# Reshaping a minibinder against a Nocardia endonuclease domain protein

A phenylalanine on one of the target's strands stood out at this binding site, its ring surrounded by side chains from a 73-residue minibinder. The target was an endonuclease domain-containing protein from Nocardia, possibly just one domain of it.

Target sequence: MDEGLPAEIALRSSRHAPEGVRVVRDRIAEDEWCEIDGFRVTTPVRTAYDIARRYPRDVAVPLLDSHCGTTGIRPEQVLDLATAASHSRDRGVSHVHAALSLVDPGSESPQESRTRLLLIDNGFPSPQTQIVVRDGRGNFVARLDMGWSEWQIALEYDGAQHWTDPKQRSRDIDRLAALESLGWIIIRLTAAHLRNPHLILTRLRAAIATRAIR

Starting binder: MNEKLKELLERLQEKLKDDPYFSVKLSEDGREIEVYFANGSLLAAASVGPDGIISANNFIYLLRDPEKYRSKQ

A model of the two together, with the target as the first chain:
């Protein structure tokens, strides 16, 4: 489990940002905080704004995917806050639009978010997330992490826990067989692949090439 | 360390003490609380500003419903 993009590296990047500025704000408007369980906390929208402006993109986007998915706020609410005149001088505000443009709450773990960013950074179209696959009669077959329905190509982050549960392994085998019978190419990856993605990117390019040569 | 940050840390530690999916750390400078998934991915970092307002309220939602966050691993 030490092999993923470690939070310690992400935190060091945040703390060593070129501007070297503290992430604590000394002014929060009355409508930007609330009381919950005896704590004064920023609202969900203000929290997302602070994440987007305080952290580098590669740290902010996974946090924002999770935060938006959990709280139900939409990225446009955060952009509305960021464009308010009262925030025009906040540290990091210029980063907010770019970070939020990459948010997709359909990424349901930090590793799914990182995989999605890897694909975007390598010139692939932004993938669809949480793709529901049904058979020819409309029966549910699977929900895929991300991919492109028009190509029937998906990528799935595979946690090590699947390899230790025989029942889950059997269900995974059956699921993959069903997907393949429907024409899907499923590329599975691990934390090691995210750290050194050349193999996955090569596999993906090859898979896409099979769709272009019909 | 800010008394509200200390109170939040203690409540998170108590809520999550037997939960193998999360770990709670205090930053080296004592100014931030960090919560991680078991795989080492950062879930949230919280700090307290001069006005006593906790930034990054994901922590409050984690206190209320850890199960929601557990499914995101």
């Amino acid at each position: 489990m030490d092999e993923g993009l470690p939070a310690e590296i992400a935190l060091r990047s945040s703390r060593h940002a070129p501007e070297g500025v503290r992430v604590v704000r000394d002014r929060i408007a009355e409508d930007e905080w609330c009381e919950i369980d005896g704590f004064r906390v920023t609202t969900p929208v203000r929290t997302a704004y602070d994440i987007a402006r305080r952290y580098p993109r590669d740290v902010a986007v996974p946090l924002l995917d999770s935060h938006c998915g959990t709280t139900g706020i939409r990225p446009e609410q955060v952009l509305d806050l960021a464009t308010a005149a009262s925030h025009s001088r906040d540290r990091g505000v210029s980063h907010v639009h770019a970070a939020l443009s990459l948010v997709d709450p359909g990424s349901e773990s930090p590793q799914e978010s990182r995989t999605r960013l890897l694909l975007i950074d390598n010139g692939f179209p932004s993938p669809q997330t949480q793709i529901v696959v049904r058979d020819g009669r409309g029966n549910f077959v699977a929900r895929l992490d991300m991919g492109w329905s028009e190509w029937q190509i998906a990528l799935e982050y595979d946690g090590a826990q699947h390899w230790t549960d025989p029942k889950q392994r059997s269900r995974d085998i059956d699921r993959l067989a069903a997907l393949e019978s429907l024409g899907w190419i499923i590329i599975r990856l691990t934390a090691a692949h995210l750290r050194n993605p050349h193999l996955i990117l090569t596999r993906l390019r090859a898979a896409i090439a099979t769709r272009a040569i019909r | 360390m800010n008394e509200k940050l200390k109170e939040l840390l203690e409540r998170l530690q108590e809520k999550l003490k037997d939960d193998p999916y999360f770990s709670v750390k205090l930053s080296e400078d004592g100014r931030e609380i960090e919560v991680y998934f078991a795989n080492g991915s950062l879930l949230a970092a919280a700090s307290v500003g001069p006005d006593g307002i906790i930034s990054a309220n994901n922590f409050i939602y984690l206190l209320r419903d850890p199960e929601k966050y557990r499914s995101k691993q």

That ring, the target's Phe39, met the binder's Glu7, Leu8, Arg11, Ile54 and Ile60. Nearby, binder Ile53 lay in a largely hydrophobic patch, and binder Ser55 reached the target's Asp50 and Arg54.

Every structure here, and every gain, loss or tie in binding, was computed rather than measured. Each mutant was built on and compared with the current lead, the best design up to that point.

## 1. Leu42 to Tyr and Lys72 to Asn

For the mutant with Leu42 to Tyr and Lys72 to Asn, binding was expected to be far weaker than the starting design's. Binder Leu42 had rested against the target's Leu63, while Lys72 only grazed the target's Glu108 and Ser109. The mutant could not be placed on the target reliably, so its contacts were unknown. A bulkier, more polar ring may have suited the leucine contact poorly, but neither swap was tested alone. Both were dropped.

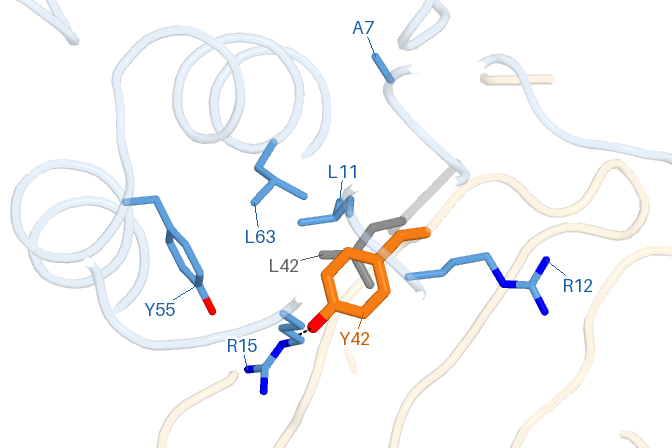
Binder Leu42 to Tyr near target Leu11, Arg15, Tyr55 and Leu63, with the old side chain gray, the new one orange and target residues blue. Only one of the repeated predictions is pictured each time, with dashes for its possible hydrogen bonds; the text counts only contacts that most of the models share.

## 2. Arg11 to Phe and Leu43 to Phe

With Arg11 to Phe and Leu43 to Phe, the binder's predicted hold on the target was about the same. Binder Arg11 had touched the target's Phe39 and hydrogen-bonded to its Asp37 backbone. Phenylalanine kept only the ring contact, and binder Arg64 also lost its salt bridge to that aspartate. At binder position 43, either side chain merely brushed the target's Leu63 and Ser66. The polar links to Asp37 thus seemed dispensable in this mutant, but the starting design remained the current lead.

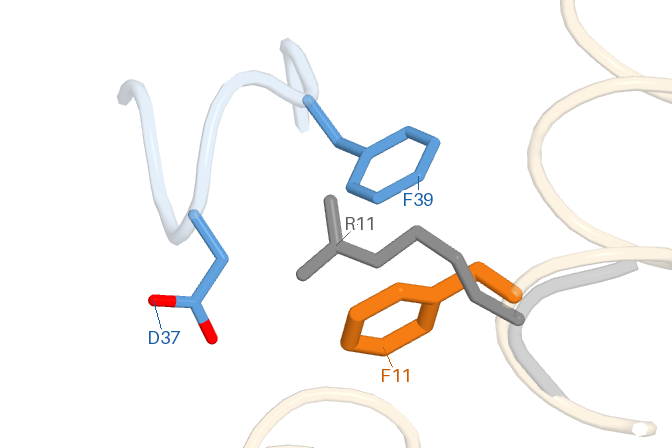
Binder Arg11 to Phe beside target Asp37 and Phe39.

## 3. Glu7 to Asp and Ser27 to Glu

The computed verdict on Glu7 to Asp with Ser27 to Glu was steady binding. The shorter acid at binder position 7 still reached the target's Phe39, and position 27 had no lasting target contact before or after. With both positions doing much as they had, a tie was plausible, and neither swap was kept.

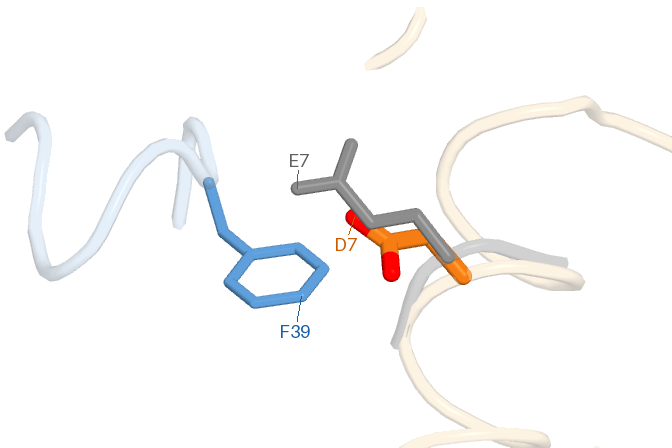
Binder Glu7 to Asp next to target Phe39.

## 4. Ser55 to Gln and Ala56 to Ser

The mutant carrying Ser55 to Gln and Ala56 to Ser was expected to bind more strongly than the current lead. Binder Ser55 had hydrogen-bonded to the target's Asp50 and Arg54. The longer glutamine kept Asp50, reached Asp26 as well and lay against the target's Ile28. Binder Ala56 had only skimmed the target's Thr42 and Thr47, whereas serine hydrogen-bonded to its Arg54.

Neutral polar groups can serve both acidic and basic partners, which probably suited this mixed patch. The credit could not be divided between the swaps, and both entered the current lead.

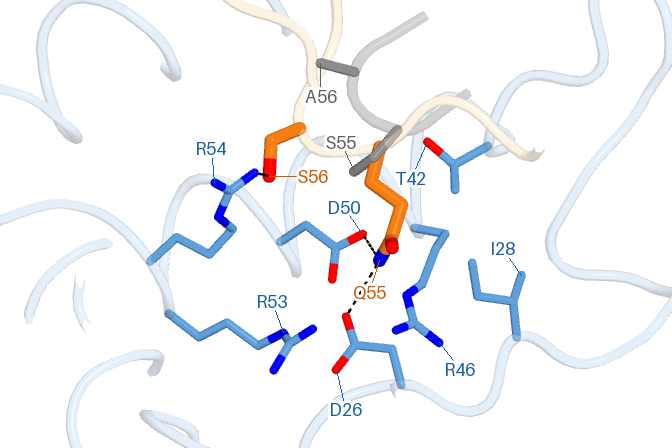
Binder Ser55 to Gln and Ala56 to Ser among target Asp26, Ile28, Thr42, Asp50 and Arg54.

## 5. Lys72 to Leu

In the Lys72 to Leu mutant, the binder's modelled grip was weaker. Lysine had lain against the target's Glu108, and leucine touched both that residue and Thr70. Elsewhere, binder Glu32 lost its salt bridge to the target's Arg15, and binder Tyr69 replaced Tyr61 against the target's Thr70. These mixed changes did not clearly explain the decline. The swap was not carried into the next mutant.

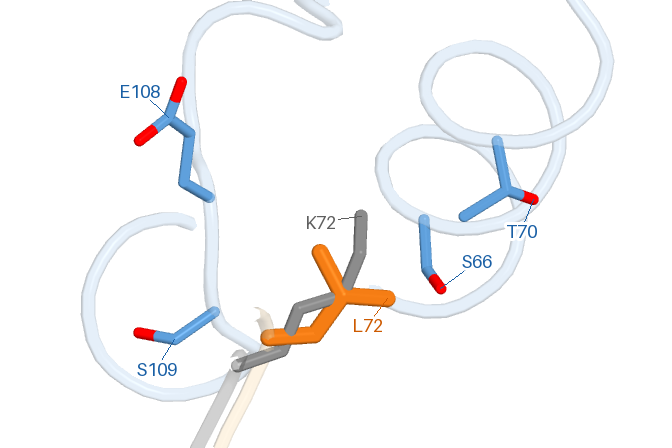
Binder Lys72 to Leu near target Ser66, Thr70, Glu108 and Ser109.

## 6. Asn58 to Ser

For Asn58 to Ser, the predicted verdict was improved binding. In the current lead, binder Asn58 made only glancing contact with the target's Thr47 and His67, and serine just brushed His67. The gains came elsewhere: binder Ser56 formed a backbone hydrogen bond with the target's Thr42, Asn57 met the target's Val41, and Lys4 bonded to the target's Gly38 backbone.

A smaller side chain may have let its neighbours settle more closely. The Glu32 bridge to the target's Arg15 vanished here too, so it was apparently not essential. Ser58 joined the current lead.

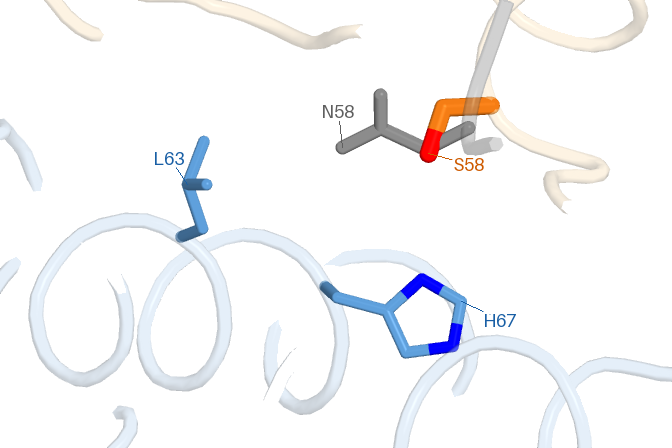
Binder Asn58 to Ser beside target Leu63 and His67.

## 7. Tyr21 to Arg and Ser56 to Tyr

For the mutant combining Tyr21 to Arg and Ser56 to Tyr, we would have expected much weaker binding than the current lead's. Binder position 21 stayed out of steady contact. Tyr56 pressed against the target's Asp50, Arg54 and Tyr55 and hydrogen-bonded to Arg54, but Ser56's backbone bond to the target's Thr42 was gone.

The binder shifted, also losing hydrogen bonds to the target's Gly38 and Arg40. A large ring probably crowded a spot that accommodated alanine and serine, although Arg21 could have disturbed the binder's fold. Both swaps were discarded.

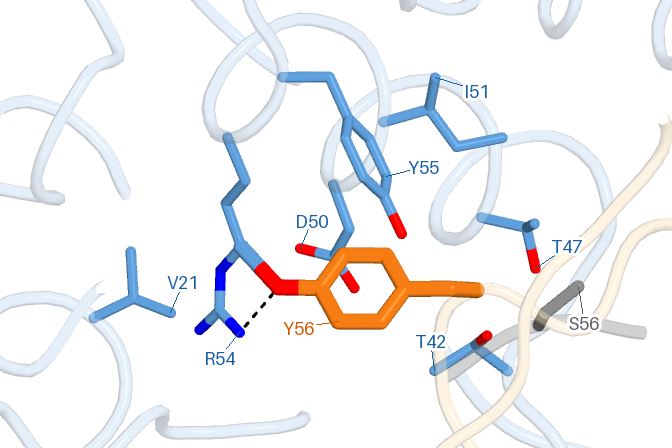
Binder Ser56 to Tyr among target Thr42, Asp50, Arg54 and Tyr55.

## 8. Leu42 to Glu and Arg64 to Phe

With Leu42 to Glu and Arg64 to Phe, the binder's computed hold was far weaker. Glutamate gave up leucine's contact with the target's Leu63. Phe64 exchanged the salt bridge to the target's Asp37 for contact with its Ile36, Asp37, Phe39 and Val41. The binder moved, and its Asn57 left the target's Val41 and Pro44.

Since mutant 2 had lost the same bridge without penalty, the likelier culprits were the new ring's bulk or a charge beside the target's leucine. The pairing left this unresolved, and neither swap was retained.

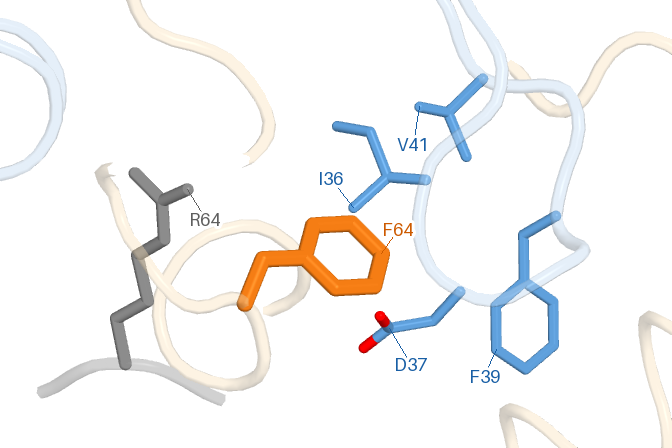
Binder Arg64 to Phe near target Ile36, Asp37, Phe39 and Val41, with the old binder laid onto the new pose.

## 9. Ile53 to Val

The modelled verdict for Ile53 to Val was essentially unchanged binding. Binder Ile53 sat among the target's Ile28, Trp33, Arg40 and Val41. Valine kept all these neighbours and added Thr42, while binder Ile60 slipped off the target's Val41. The patch seemed to accept either branched hydrophobic side chain, and the current lead kept isoleucine.

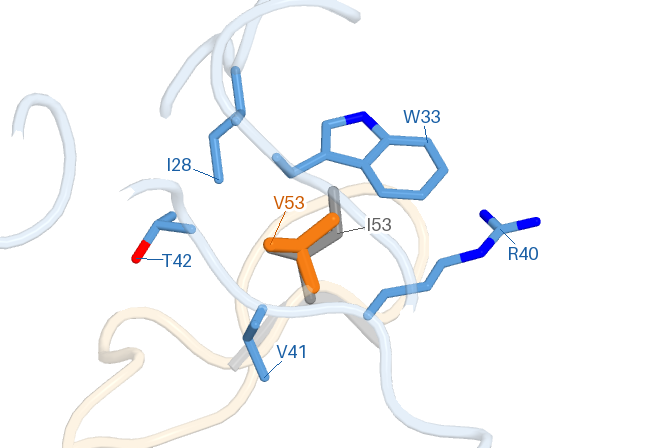
Binder Ile53 to Val among target Ile28, Trp33, Arg40, Val41 and Thr42.

## 10. Pro50 to Ile and Lys72 to Leu

Binding of the mutant with Pro50 to Ile and Lys72 to Leu was predicted to be stronger than the current lead's. Binder Pro50 had no steady contact, and isoleucine only grazed the target's Arg25. Leu72 settled against the target's Ser66 and Glu108, where lysine had made fleeting contact. The target's Arg54 gained a salt bridge from binder Glu32 and a backbone hydrogen bond from Ala45, though it lost one from Gln55. Binder Asn57 bonded to the target's Thr47.

Leu72 alone had lowered predicted binding before Ser58 was present, so its effect may have depended on context, or Ile50 may have outweighed it. Removing proline could have freed the loop to adjust. Both swaps passed into the current lead.

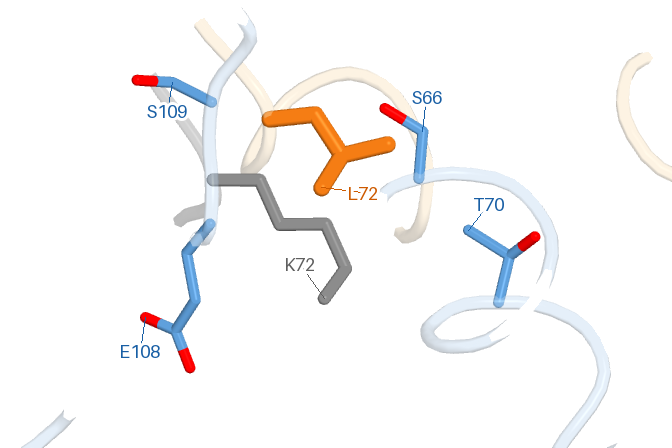
Binder Lys72 to Leu beside target Ser66, Thr70, Glu108 and Ser109.

## 11. Glu32 to Asp

In the Glu32 to Asp mutant, the binder's predicted hold was weaker. Glutamate had formed a salt bridge with the target's Arg54, but aspartate found no steady partner. Binder Ala45 and Asn57 also lost their hydrogen bonds to the target's Arg54 and Thr47. The charge was identical, so a side chain shorter by one carbon probably lacked the reach. Glu32 stayed.

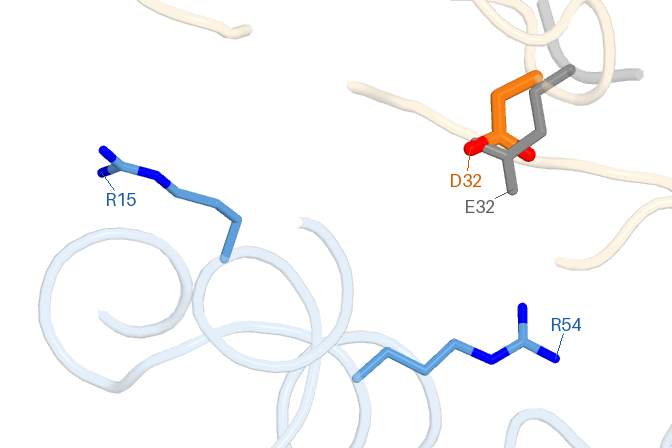
Binder Glu32 to Asp near target Arg15 and Arg54.

## 12. Lys4 to Thr and Gly49 to Met

For Lys4 to Thr with Gly49 to Met, the computed verdict was sharply worsened binding. Thr4 still touched the target's Phe39 but lacked lysine's hydrogen bond to its Gly38 backbone. Binder Gly49 had scarcely met the target's Val24, whereas methionine pushed against its Asp26 and Ile28.

The binder shifted, and its Gln55 lost contact with that same isoleucine. Methionine may have competed for the space, but Thr4 could also have contributed. Neither swap was adopted.

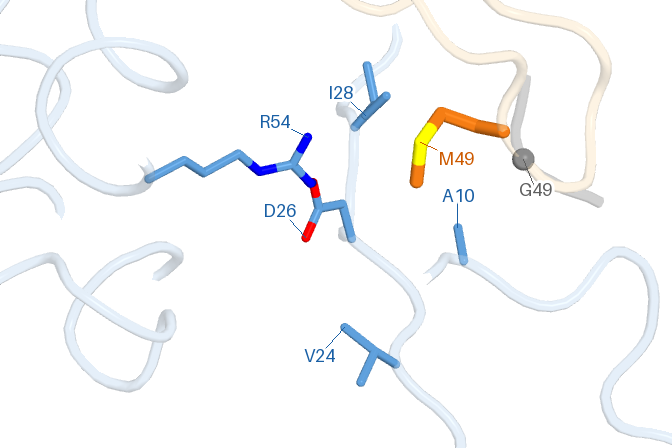
Binder Gly49 to Met near target Val24, Asp26 and Ile28.

## 13. Ser41 to Glu

For the Ser41 to Glu mutant, expected binding was on par with the current lead's. Serine had touched the target's Pro110 and hydrogen-bonded to its Arg114. Glutamate kept Pro110, added Gln111 and formed a salt bridge with Arg114. However, binder Glu32 and Ala45 let go of the target's Arg54, and Gln55 lost its bond to the target's Asp50. Gains and losses may have cancelled, and Ser41 remained.

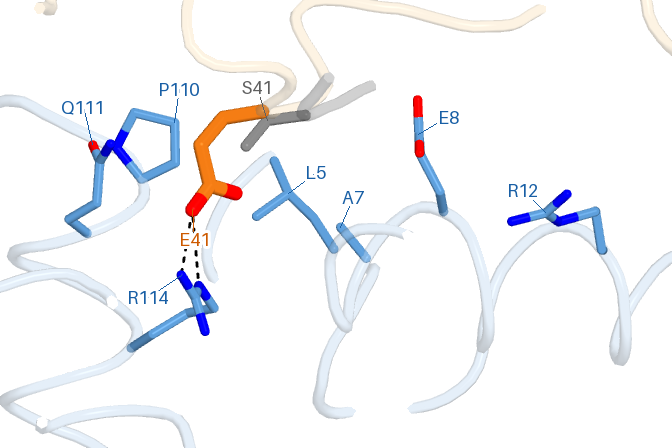
Binder Ser41 to Glu beside target Pro110, Gln111 and Arg114.

## 14. Tyr36 to Lys

With Tyr36 to Lys, the binder's modelled grip was much weaker. Neither side chain touched the target steadily, so direct contacts did not explain the result. The binder nevertheless shifted, losing hydrogen bonds to the target's Thr47, Arg54 and Thr70. The tyrosine, on the binder's second strand, may have supported the fold behind the interface, and it was kept.

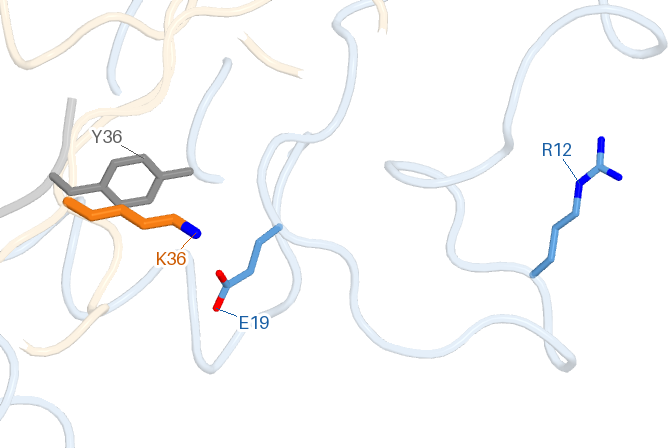
Binder Tyr36 to Lys near target Arg12 and Glu19.

## 15. Leu8 to Phe

The predicted verdict on Leu8 to Phe was greatly worsened binding. Both side chains met the target's Phe39, but the binder moved. Its Arg11 and Lys15 gained links to the target's Asp37, while Lys4 lost the target's Gly38 and Phe39, and Glu32 lost the target's Arg54. The larger ring probably fitted poorly at an already crowded spot, and the swap was dropped.

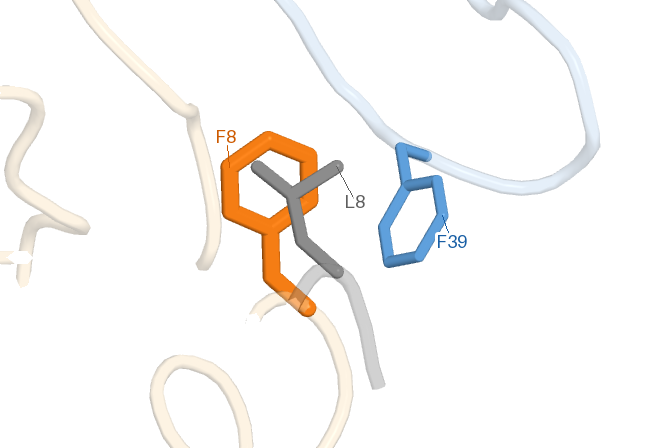
Binder Leu8 to Phe beside target Phe39, with the old binder laid onto the new pose.

## What this target wanted from a binder

The best design was mutant 10, carrying Pro50 to Ile, Ser55 to Gln, Ala56 to Ser, Asn58 to Ser and Lys72 to Leu. It had a confidently modelled interface and was predicted to bind far better than the starting design.

Final binder: MNEKLKELLERLQEKLKDDPYFSVKLSEDGREIEVYFANGSLLAAASVGIDGIIQSNSFIYLLRDPEKYRSLQ

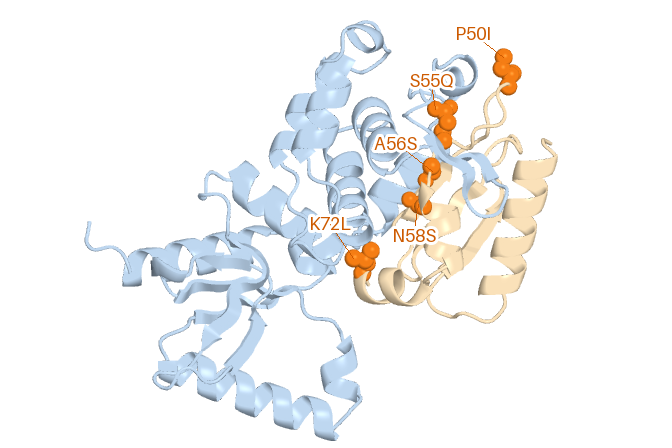
The whole final complex, with the target pale blue, the binder pale orange and side chains that differ from the start as orange spheres.

The predictions favored keeping the binder's Lys4, Leu8, Ile54 and Ile60 around the target's Phe39, with leucine preferred to an aromatic at position 8. Binder position 53 suited a branched hydrophobic residue beside the target's Ile28, Trp33 and Val41, while Ile54 paired its backbone with the target's Arg40 and Thr42.

Along the polar part of the site, they favored binder Gln55 together with a small Ser56, a small Ser58, and an acid at position 32 long enough to reach the target's Arg54. Binder position 41 accepted serine or glutamate opposite the target's Arg114. Leu72 was favored only in a design that also held Ile50 and Ser58.

The predictions argued against Phe8, Asp32 and Lys36 in the binder, each tested alone. Less certainly, because the swaps came in pairs, they argued against replacing Leu42 or putting bulky side chains at positions 49, 56 and 64. New contacts did not make up for a displaced binder in any mutant that shifted.